# An antibody Fv against a Pseudomonas DUF2511 domain-containing protein

Target sequence: MRFCLMFPAVLALAGCGGEGGVTVSHAEYGEKWPFTVEKVELACQDGPPSALAKTEDGKLYALNGSARSKASQNGWLDGRLISKPNPELPGTTMDYSEISARAMKLCPSYAG

Starting Fv, numbered sequentially along each chain: VH: QVQLQQSGSEMARPGASVKLPCKASGDSFTSYSYHWVKQRHGHGPEWIGNIYPKKDKTNYAEKFKNKVTLTVDRSSRTVYMHLSRLTSEDSAVYYCTRTTAGPYIDYWGQGTSLTVSS VL: DILMTQTPLSLPVSLGDQASISCRSSQNLSSDYSYLNMEWYLQRPGQSPKLLIYKALLRASGVPDRFSGSGSGTDFTLKISRVEAEDLGIYYCFQAAHKSPTFGGGTKLEIK

Co-folded model of the target and the binder:
């Protein structure tokens, strides 16, 4: 029987999903990867569902409108700060709506 | 490391056309947008336009729409800027640049010095 | 086109001084807390421009922490906490928040 809370020495390896959020990476998305960093940990704050990306330095970036409206109060940054420019259209960034939706699914109240 | 290789200098006569190359080294030529910037001696830079090789998508500053055409040759990993109907006002250094994962313009070629004179 | 107005045009300093360079855009470039696609460049004599700051706030790789960017809306500032000889040259602000990106007119940082 495997419990994340009971395996501190073994948790340096895969096999305990309950101690972290969902991690997404450049390796997973290839050319569609929209961020300037190699990976982020997804999170969601309910009430209403606020999609977040956590970078390795511990900062949280707002991925949707709900998260942006709460950002000042929570010390979150705008997700566009870690977004790549869109190579087709000056002044826009690459789309991260699919990743935002994955983060939203971490909130119990989100219906999909 | 990415390098953008440009010719050092080019000469042309008024009324002629010139085609300035920018050869990209490194990975993923088609995954980046390439931009051109004009800088006349003693002046600040001016953005000319961009090309996205993956889709042949171009955008031009209004001032340059009827002066400049951007093209690519994917096999040689080269972006070309065609300047037409040259005048002395076209004498400048022309930089080829590239976007990266973070900044809009991250890497600059060494520039091509174009001299238009009779 | 968006006009980028830099002040001052020339900034004489002594080494070790703090320096502050301003850039004003003719239109709003950003949202409430994030200033996307606004950059600062340094051009040393005989060289191509070198990126210092992007997204108004973020230092490019290899840029010393004595450089900082700030600003919102239409008003942006580059600060150098202690000027060194390698910092001398012409500074340009640049916006790509619109389809037609534009540079400022430049600020020459020079020794008194």
């Amino acid at each position: 029987m495997r419990f994340c809370l009971m395996f501190p020495a073994v948790l340096a390896l895969a096999g305990c999903g309950g101690e972290g959020g969902v991690t997404v990476s450049h390796a997973e998305y290839g050319e569609k990867w929209p961020f300037t960093v190699e990976k982020v940990e997804l999170a969601c704050q309910d009430g209403p569902p606020s999609a977040l990306a956590k970078t390795e330095d511990g900062k949280l970036y707002a991925l949707n409108g709900s998260a942006r409206s709460k950002a000042s109060q929570n010390g979150w940054l705008d997700g566009r700060l870690i977004s790549k420019p869109n190579p087709e259209l000056p002044g826009t960034t690459m789309d991260y709506s699919e990743i935002s939706a994955r983060a939203m699914k971490l909130c119990p109240s989100y219906a999909g | 490391q990415v390098q953008l290789q440009q010719s050092g200098s080019e000469m042309a006569r008024p009324g002629a056309s010139v085609k300035l190359p920018c050869k990209a080294s490194g990975d993923s030529f088609t995954s980046y947008s390439y931009h051109w910037v004009k800088q006349r001696h003693g002046h600040g830079p001016e953005w000319i336009g961009n090309i996205y090789p993956k889709k042949d998508k171009t955008n031009y500053a209004e001032k340059f729409k009827n002066k400049v055409t951007l093209t690519v040759d994917r096999s040689s990993r080269t972006v070309y800027m065609h300047l037409s109907r040259l005048t002395s006002e076209d004498s400048a250094v022309y930089y080829c640049t590239r976007t990266t994962a973070g900044p809009y313009i991250d890497y600059w070629g060494q520039g091509t010095s174009l001299t238009v004179s009779s | 086109d968006i006009l980028m107005t830099q002040t001052p045009l020339s900034l004489p300093v002594s080494l070790g001084d703090q320096a502050s360079i301003s850039c004003r855009s003719s239109q709003n470039l950003s949202s409430d807390y994030s200033y996307l696609n606004m950059e600062w460049y340094l051009q040393r004599p005989g060289q191509s421009p070198k990126l210092l700051i992007y997204k108004a706030l973020l230092r490019a790789s290899g840029v010393p922490d004595r450089f900082s960017g700030s600003g919102s809306g239409t008003d942006f500032t580059l600060k150098i906490s202690r000027v060194e000889a390698e910092d001398l040259g012409i500074y340009y602000c640049f916006q790509a928040a619109h389809k037609s990106p534009t540079f400022g007119g430049g600020t020459k940082l020079e020794i008194k």

All structures and binding effects here are predictions from modeled complexes, not measurements.

## The VH loops

The first variant carried VH Y52→F in CDR-H2. The starting design had no reliable pose, so the tyrosine had no contacts to assign. With that design as the baseline, the substitution lowered predicted affinity. The phenylalanine variant could not be placed reliably either, leaving the cost of removing the hydroxyl unexplained. The starting design remained the incumbent.

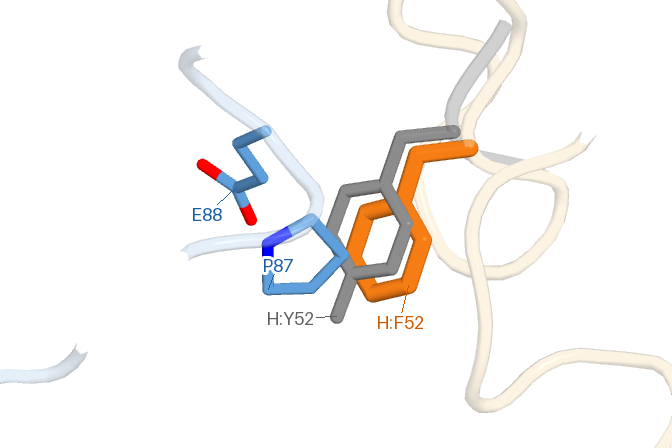
VH Y52→F near target P87 and E88, with the old side chain in gray, the new one in orange and target residues in blue. Here and below, any dashes link polar atoms that lie close in one sampled model; only those that persist from model to model count as bonds in the text.

VH G102→V changed a CDR-H3 glycine, likewise without known contacts. Predicted binding was much stronger, and this variant became the incumbent. The Fv now had a defined pose, with the valine against target T36, V37 and E38. Its branched, nonpolar side chain probably covered surface that glycine could not, and may also have steadied the loop.

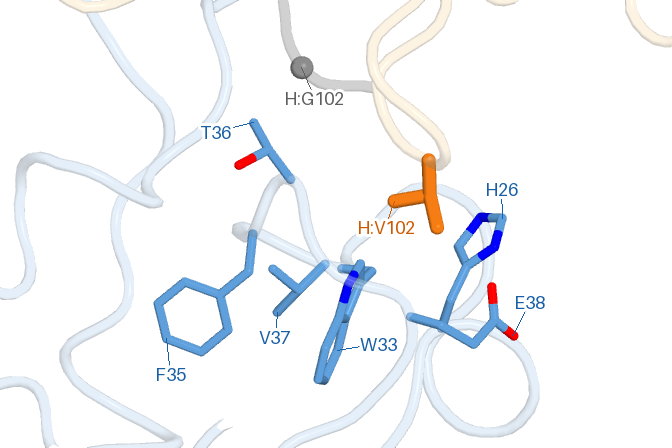
VH G102→V among target H26, W33 and F35 to E38, with the old binder laid onto the new pose.

Next came VH S33→D + VL S31→N. The VH serine rested on target P87, while the VL serine only grazed target R80. The predicted effect was strongly unfavorable, and the pair was dropped. The model no longer placed the Fv with confidence. A carboxylate beside a proline and near the acidic target E88 could be costly, though the VL substitution may have contributed.

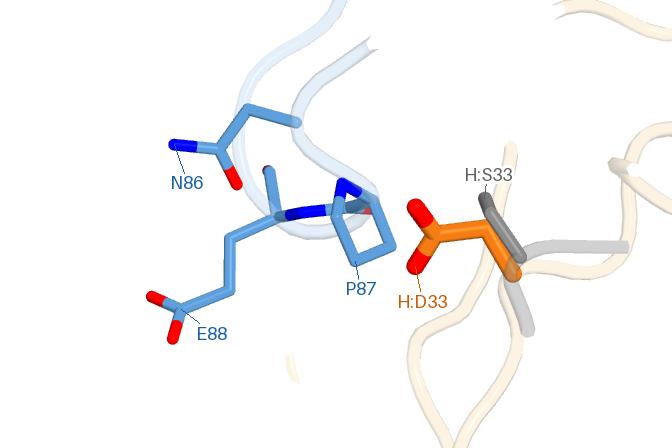
VH S33→D beside target N86, P87 and E88, with the variant laid onto the earlier pose.

VH V102→P + VL D32→E altered the valine on target T36 to E38 and an aspartate that formed a salt bridge with target R80. Modeled affinity fell far below the incumbent's, and no dependable pose remained. Proline could have distorted CDR-H3, and glutamate, although equally charged, could have been too long for the bridge. The two effects could not be separated.

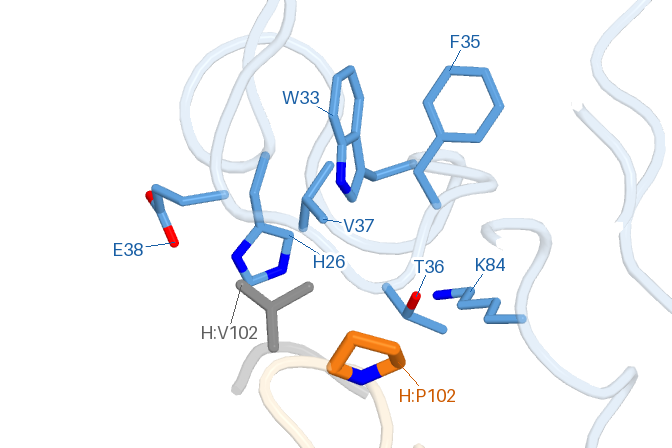
VH V102→P near target H26, W33, F35 to E38 and K84, with the variant laid onto the earlier pose.

## The CDR-L1 contacts and nearby loops

In VH K55→N + VL Y35→N, the lysine had paired with target E88, and the tyrosine had lain against target D78, R80 and L81. Binding was predicted to be much weaker, so the incumbent stayed. The pose became uncertain. Asparagine offers neither a positive charge nor a broad ring, and either loss might have been responsible.

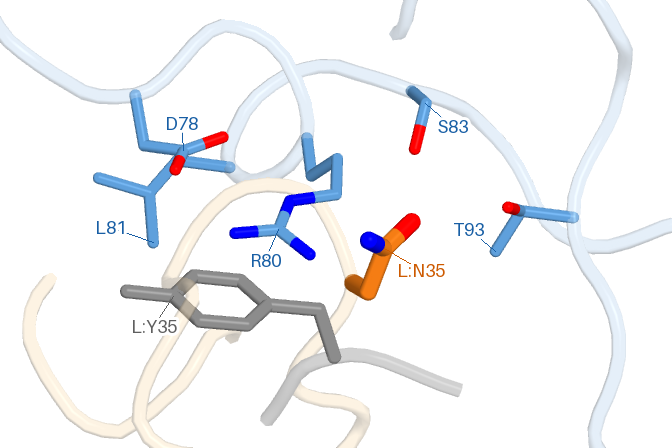
VL Y35→N near target D78, R80, L81, S83 and T93, with the variant laid onto the earlier pose.

VH T99→E changed a threonine at the base of CDR-H3 that had no consistent contact with the target. The computed verdict was strongly unfavorable, and the variant was set aside. It had no reliable pose. Lost contacts cannot explain this, but a longer, charged side chain may have disturbed the packing that supports the loop.

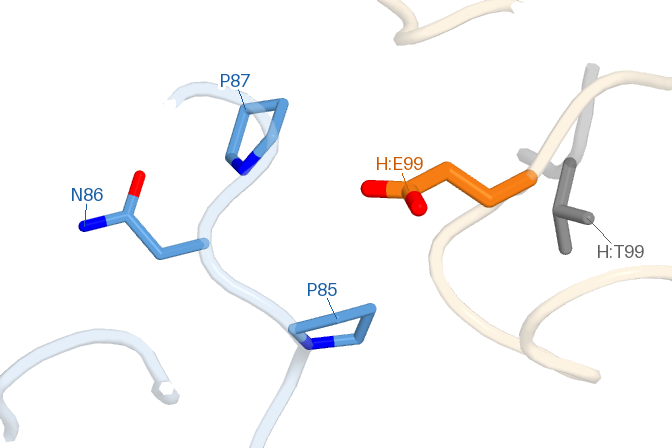
VH T99→E with target P85, N86 and P87.

VL S31→N + VL D32→N replaced the serine that brushed target R80 and the aspartate that bridged to it. Predicted affinity dropped sharply from the incumbent's, and the Fv again lacked a settled position. Asparagine keeps roughly the shape of aspartate without its charge, so a lost salt bridge is a plausible cause. However, VL S31→N had now appeared in two poor variants and could also have been at fault.

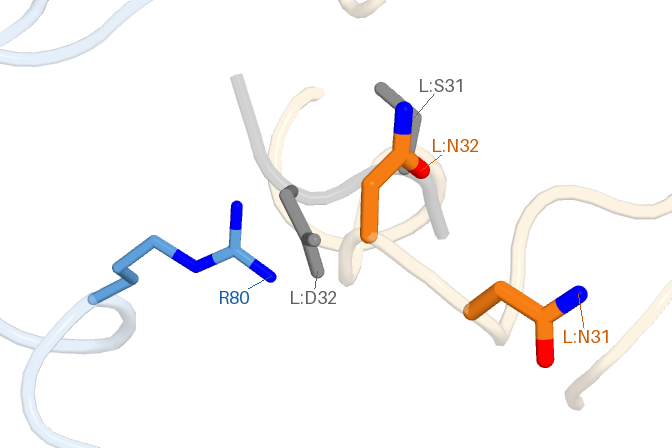
VL S31→N and VL D32→N beside target R80.

VL Y33→N + VL Y35→F changed two tyrosines. The first lightly touched target G91, T92 and T93, and the second packed against target D78, R80 and L81. Modeled binding was about the same, and the incumbent was retained. VL N33 only skimmed target G91, while VL F35 kept all three of its predecessor's partners. This suggested that the ring at VL 35 mattered more than the hydroxyl, and that VL 33 needed no ring.

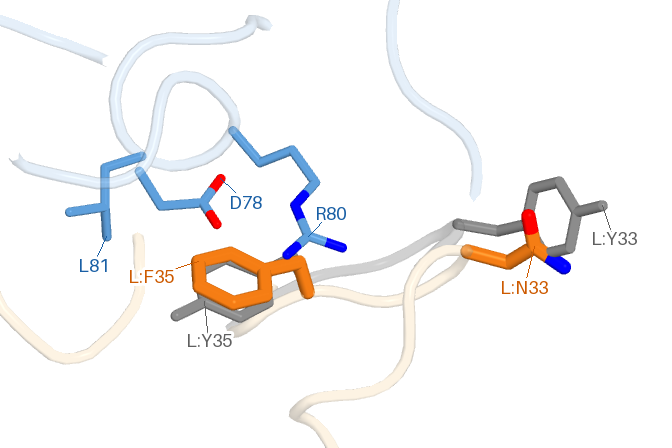
VL Y33→N and VL Y35→F, with target D78, R80 and L81.

VL Y33→Q + VL K55→W combined that lightly engaged tyrosine with a CDR-L2 lysine, which hydrogen-bonded to the backbone of target R80 and lay against target L81. The prediction was strongly unfavorable, and neither substitution was kept. No confident placement emerged. Since VL 33 had tolerated another amide, tryptophan was the likelier culprit, being bulky and unable to mimic lysine's flexible reach to a backbone carbonyl.

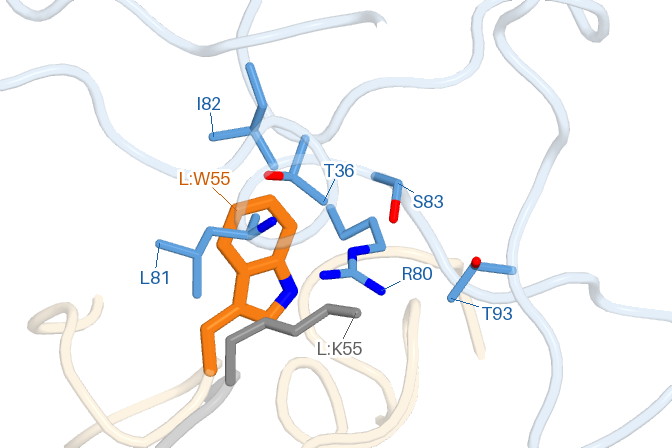
VL K55→W near target T36, R80 to S83 and T93, with the variant laid onto the earlier pose.

## CDR-H3 and the surrounding interface

VH A101→Y + VL Y33→N changed a CDR-H3 alanine that touched target K84, along with the tyrosine near target G91 to T93. The pair raised predicted affinity and joined VH V102 in a new incumbent.

VH Y101 reached both target K84 and P85, and an aromatic ring suits a lysine's aliphatic stem and a proline's ring. The backbone of VL N33 made two hydrogen bonds with target T93, one of them to its backbone. Elsewhere, VL K55 gained a hydrogen bond to target S83, and VL L58 left target L81. The smaller residue at VL 33 may have let CDR-L1 settle closer, although it had not formed these bonds when paired with VL F35. This variant alone could not divide the credit.

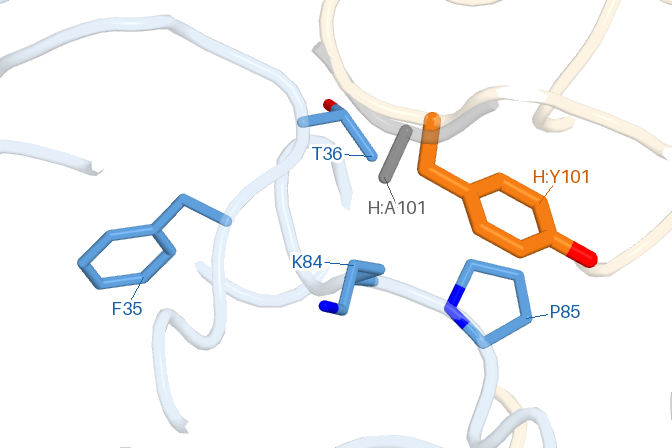
VH A101→Y beside target F35, T36, K84 and P85.

VH S31→D replaced a CDR-H1 serine that touched and hydrogen-bonded to target E31. Predicted binding was essentially unchanged, and the serine was kept. The aspartate put one negative charge close to another, which would ordinarily carry a penalty. The contacts did not explain the tolerance, though solvent or the neighboring VH K54 may have softened the repulsion.

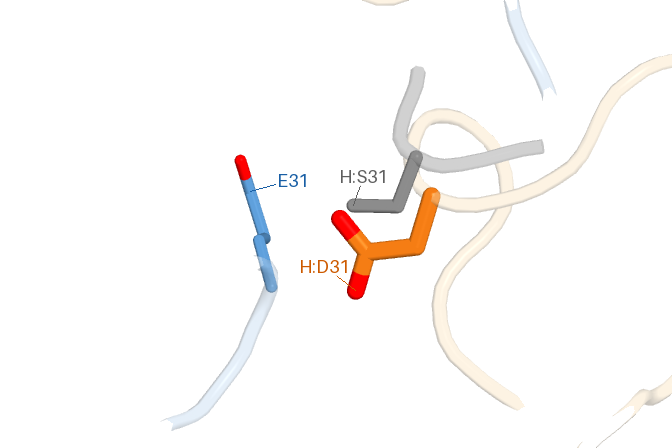
VH S31→D next to target E31.

VH D56→G + VL A56→V altered a residue in each CDR2, neither in steady contact with the target. The modeled effect was strongly unfavorable, and the incumbent stood. The new residues made no steady contacts either, but VL N33 lost both hydrogen bonds to target T93, and VL S34 no longer packed against target G91. The damage therefore appeared indirect. A bulkier valine could have displaced nearby CDR-L1, or glycine could have loosened CDR-H2 and shifted the fit.

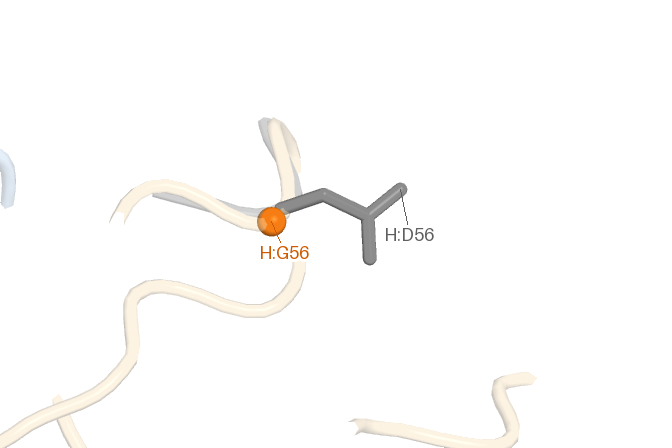
VH D56→G, with the old binder laid onto the new pose and no target residue close enough to draw.

VH Y101→A restored the original residue in place of the ring on target K84 and P85. Against the incumbent, this lowered predicted affinity, so the tyrosine stayed. Alanine still touched target K84 but no longer reached P85. Because VL N33 was unchanged, this comparison showed that the tyrosine made its own contribution in the model, probably through the extra packing.

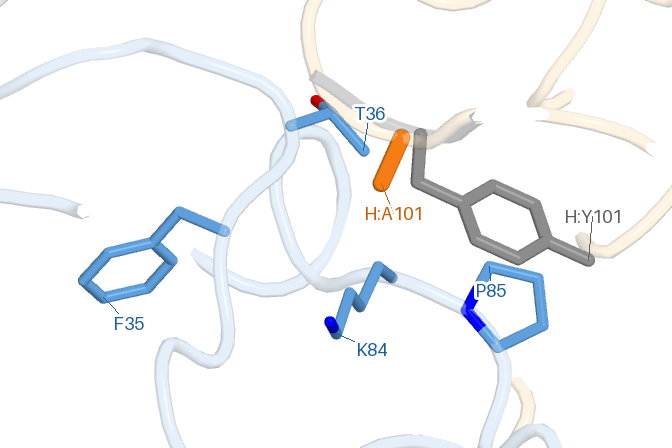
VH Y101→A beside target F35, T36, K84 and P85.

VH Y101→D + VL L36→D put acids in place of that same ring and a CDR-L1 leucine in faint contact with target L81. Computed binding was far weaker, and the pair was rejected. The pose could no longer be trusted. Any attraction between aspartate and target K84 was not enough to offset the changes. Lost ring packing, a charge near target L81 or a disturbed CDR-L1 could each have contributed.

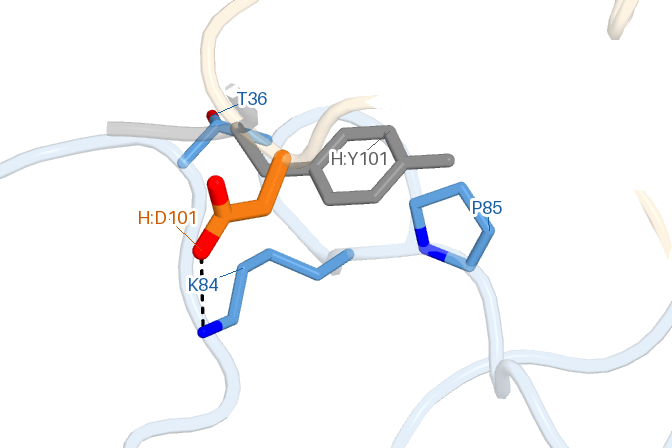
VH Y101→D near target T36, K84 and P85.

VL Y54→Q changed a framework tyrosine that made only glancing contact with target T36. The predicted effect was strongly unfavorable, and the incumbent was unchanged. The variant had no well-defined pose. So small a contact hardly explains the loss, and the ring may instead have braced the neighboring binding loops.

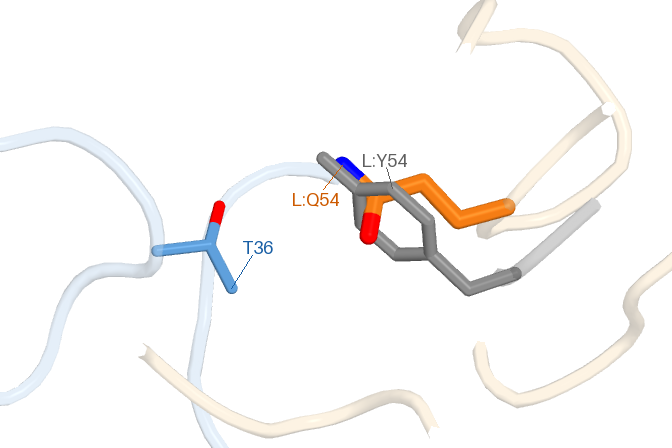
VL Y54→Q beside target T36.

VH Y101→A + VH V102→A trimmed the tyrosine on target K84 and P85 and the valine, which in this incumbent touched target H26 as well as T36, V37 and E38. Predicted affinity fell far below baseline, and the variant was discarded. The alanines kept contact with target K84, V37 and E38 but lost P85, H26 and T36. VL K55 also lost its hydrogen bond to target S83, while VL L58 returned to target L81. The drop exceeded that for VH Y101→A alone, suggesting that the valine's bulk mattered in its own right.

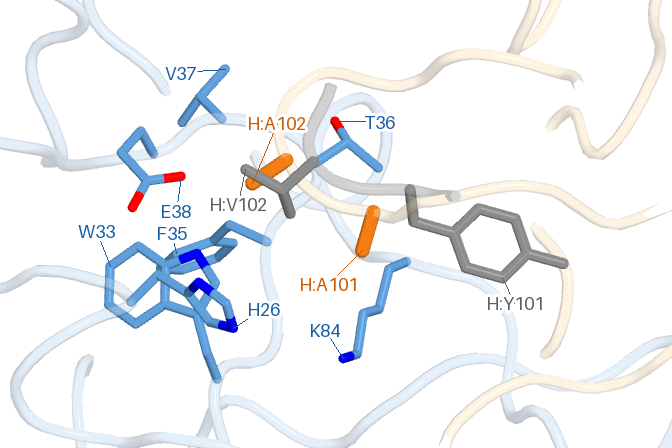
VH Y101→A and VH V102→A near target H26, W33, F35 to E38 and K84.

## What the target asks of a binder

The best design carried VH A101→Y + VH G102→V + VL Y33→N. It was predicted to bind far better than the starting Fv, with moderate confidence in the modeled interface.

Its sequence: VH: QVQLQQSGSEMARPGASVKLPCKASGDSFTSYSYHWVKQRHGHGPEWIGNIYPKKDKTNYAEKFKNKVTLTVDRSSRTVYMHLSRLTSEDSAVYYCTRTTYVPYIDYWGQGTSLTVSS VL: DILMTQTPLSLPVSLGDQASISCRSSQNLSSDNSYLNMEWYLQRPGQSPKLLIYKALLRASGVPDRFSGSGSGTDFTLKISRVEAEDLGIYYCFQAAHKSPTFGGGTKLEIK

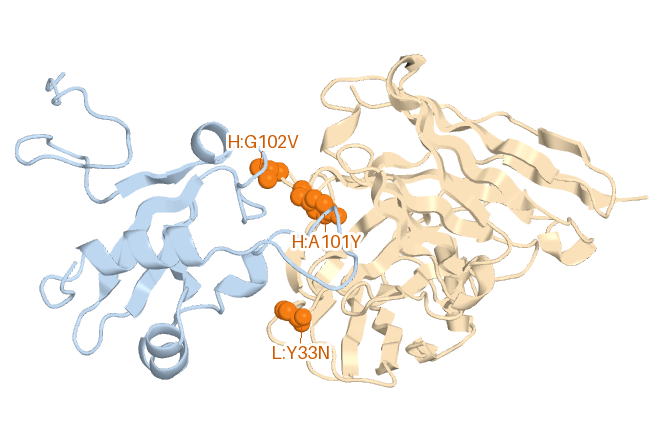
The whole final complex, with the target in pale blue, the binder in pale orange and side chains that differ from the start as orange spheres.

The predictions most clearly favor substantial packing residues in CDR-H3: a branched, nonpolar valine at VH 102 against target H26 and T36 to E38, and an aromatic ring at VH 101 over target K84 and P85.

Around the helical target residues R80 and L81, they favor a short acid at VL 32, an aromatic at VL 35 and a lysine at VL 55. These preferences are less certain because they came from paired substitutions. Asparagine suits VL 33, where the modeled bonds to target T93 come from the backbone.

The target loop from P87 to G91 supplies much of the remaining interface. In the model, VH S33 and Y52 meet target P87, VH K55 pairs with target E88, and VH W47, VH N50, VH N59 and VL P101 surround target P90. Several of these positions were never varied. VH 31, facing target E31, accepts either serine or aspartate.

The predictions argue against shrinking VH 101 or 102, placing glutamate at VH 99 or replacing VL Y54 with glutamine. They also call for caution with new acids at VH 33, VH 101 and VL 36, and with changes at position 56 of either chain, since residues with little or no target contact may still hold the binding loops in place.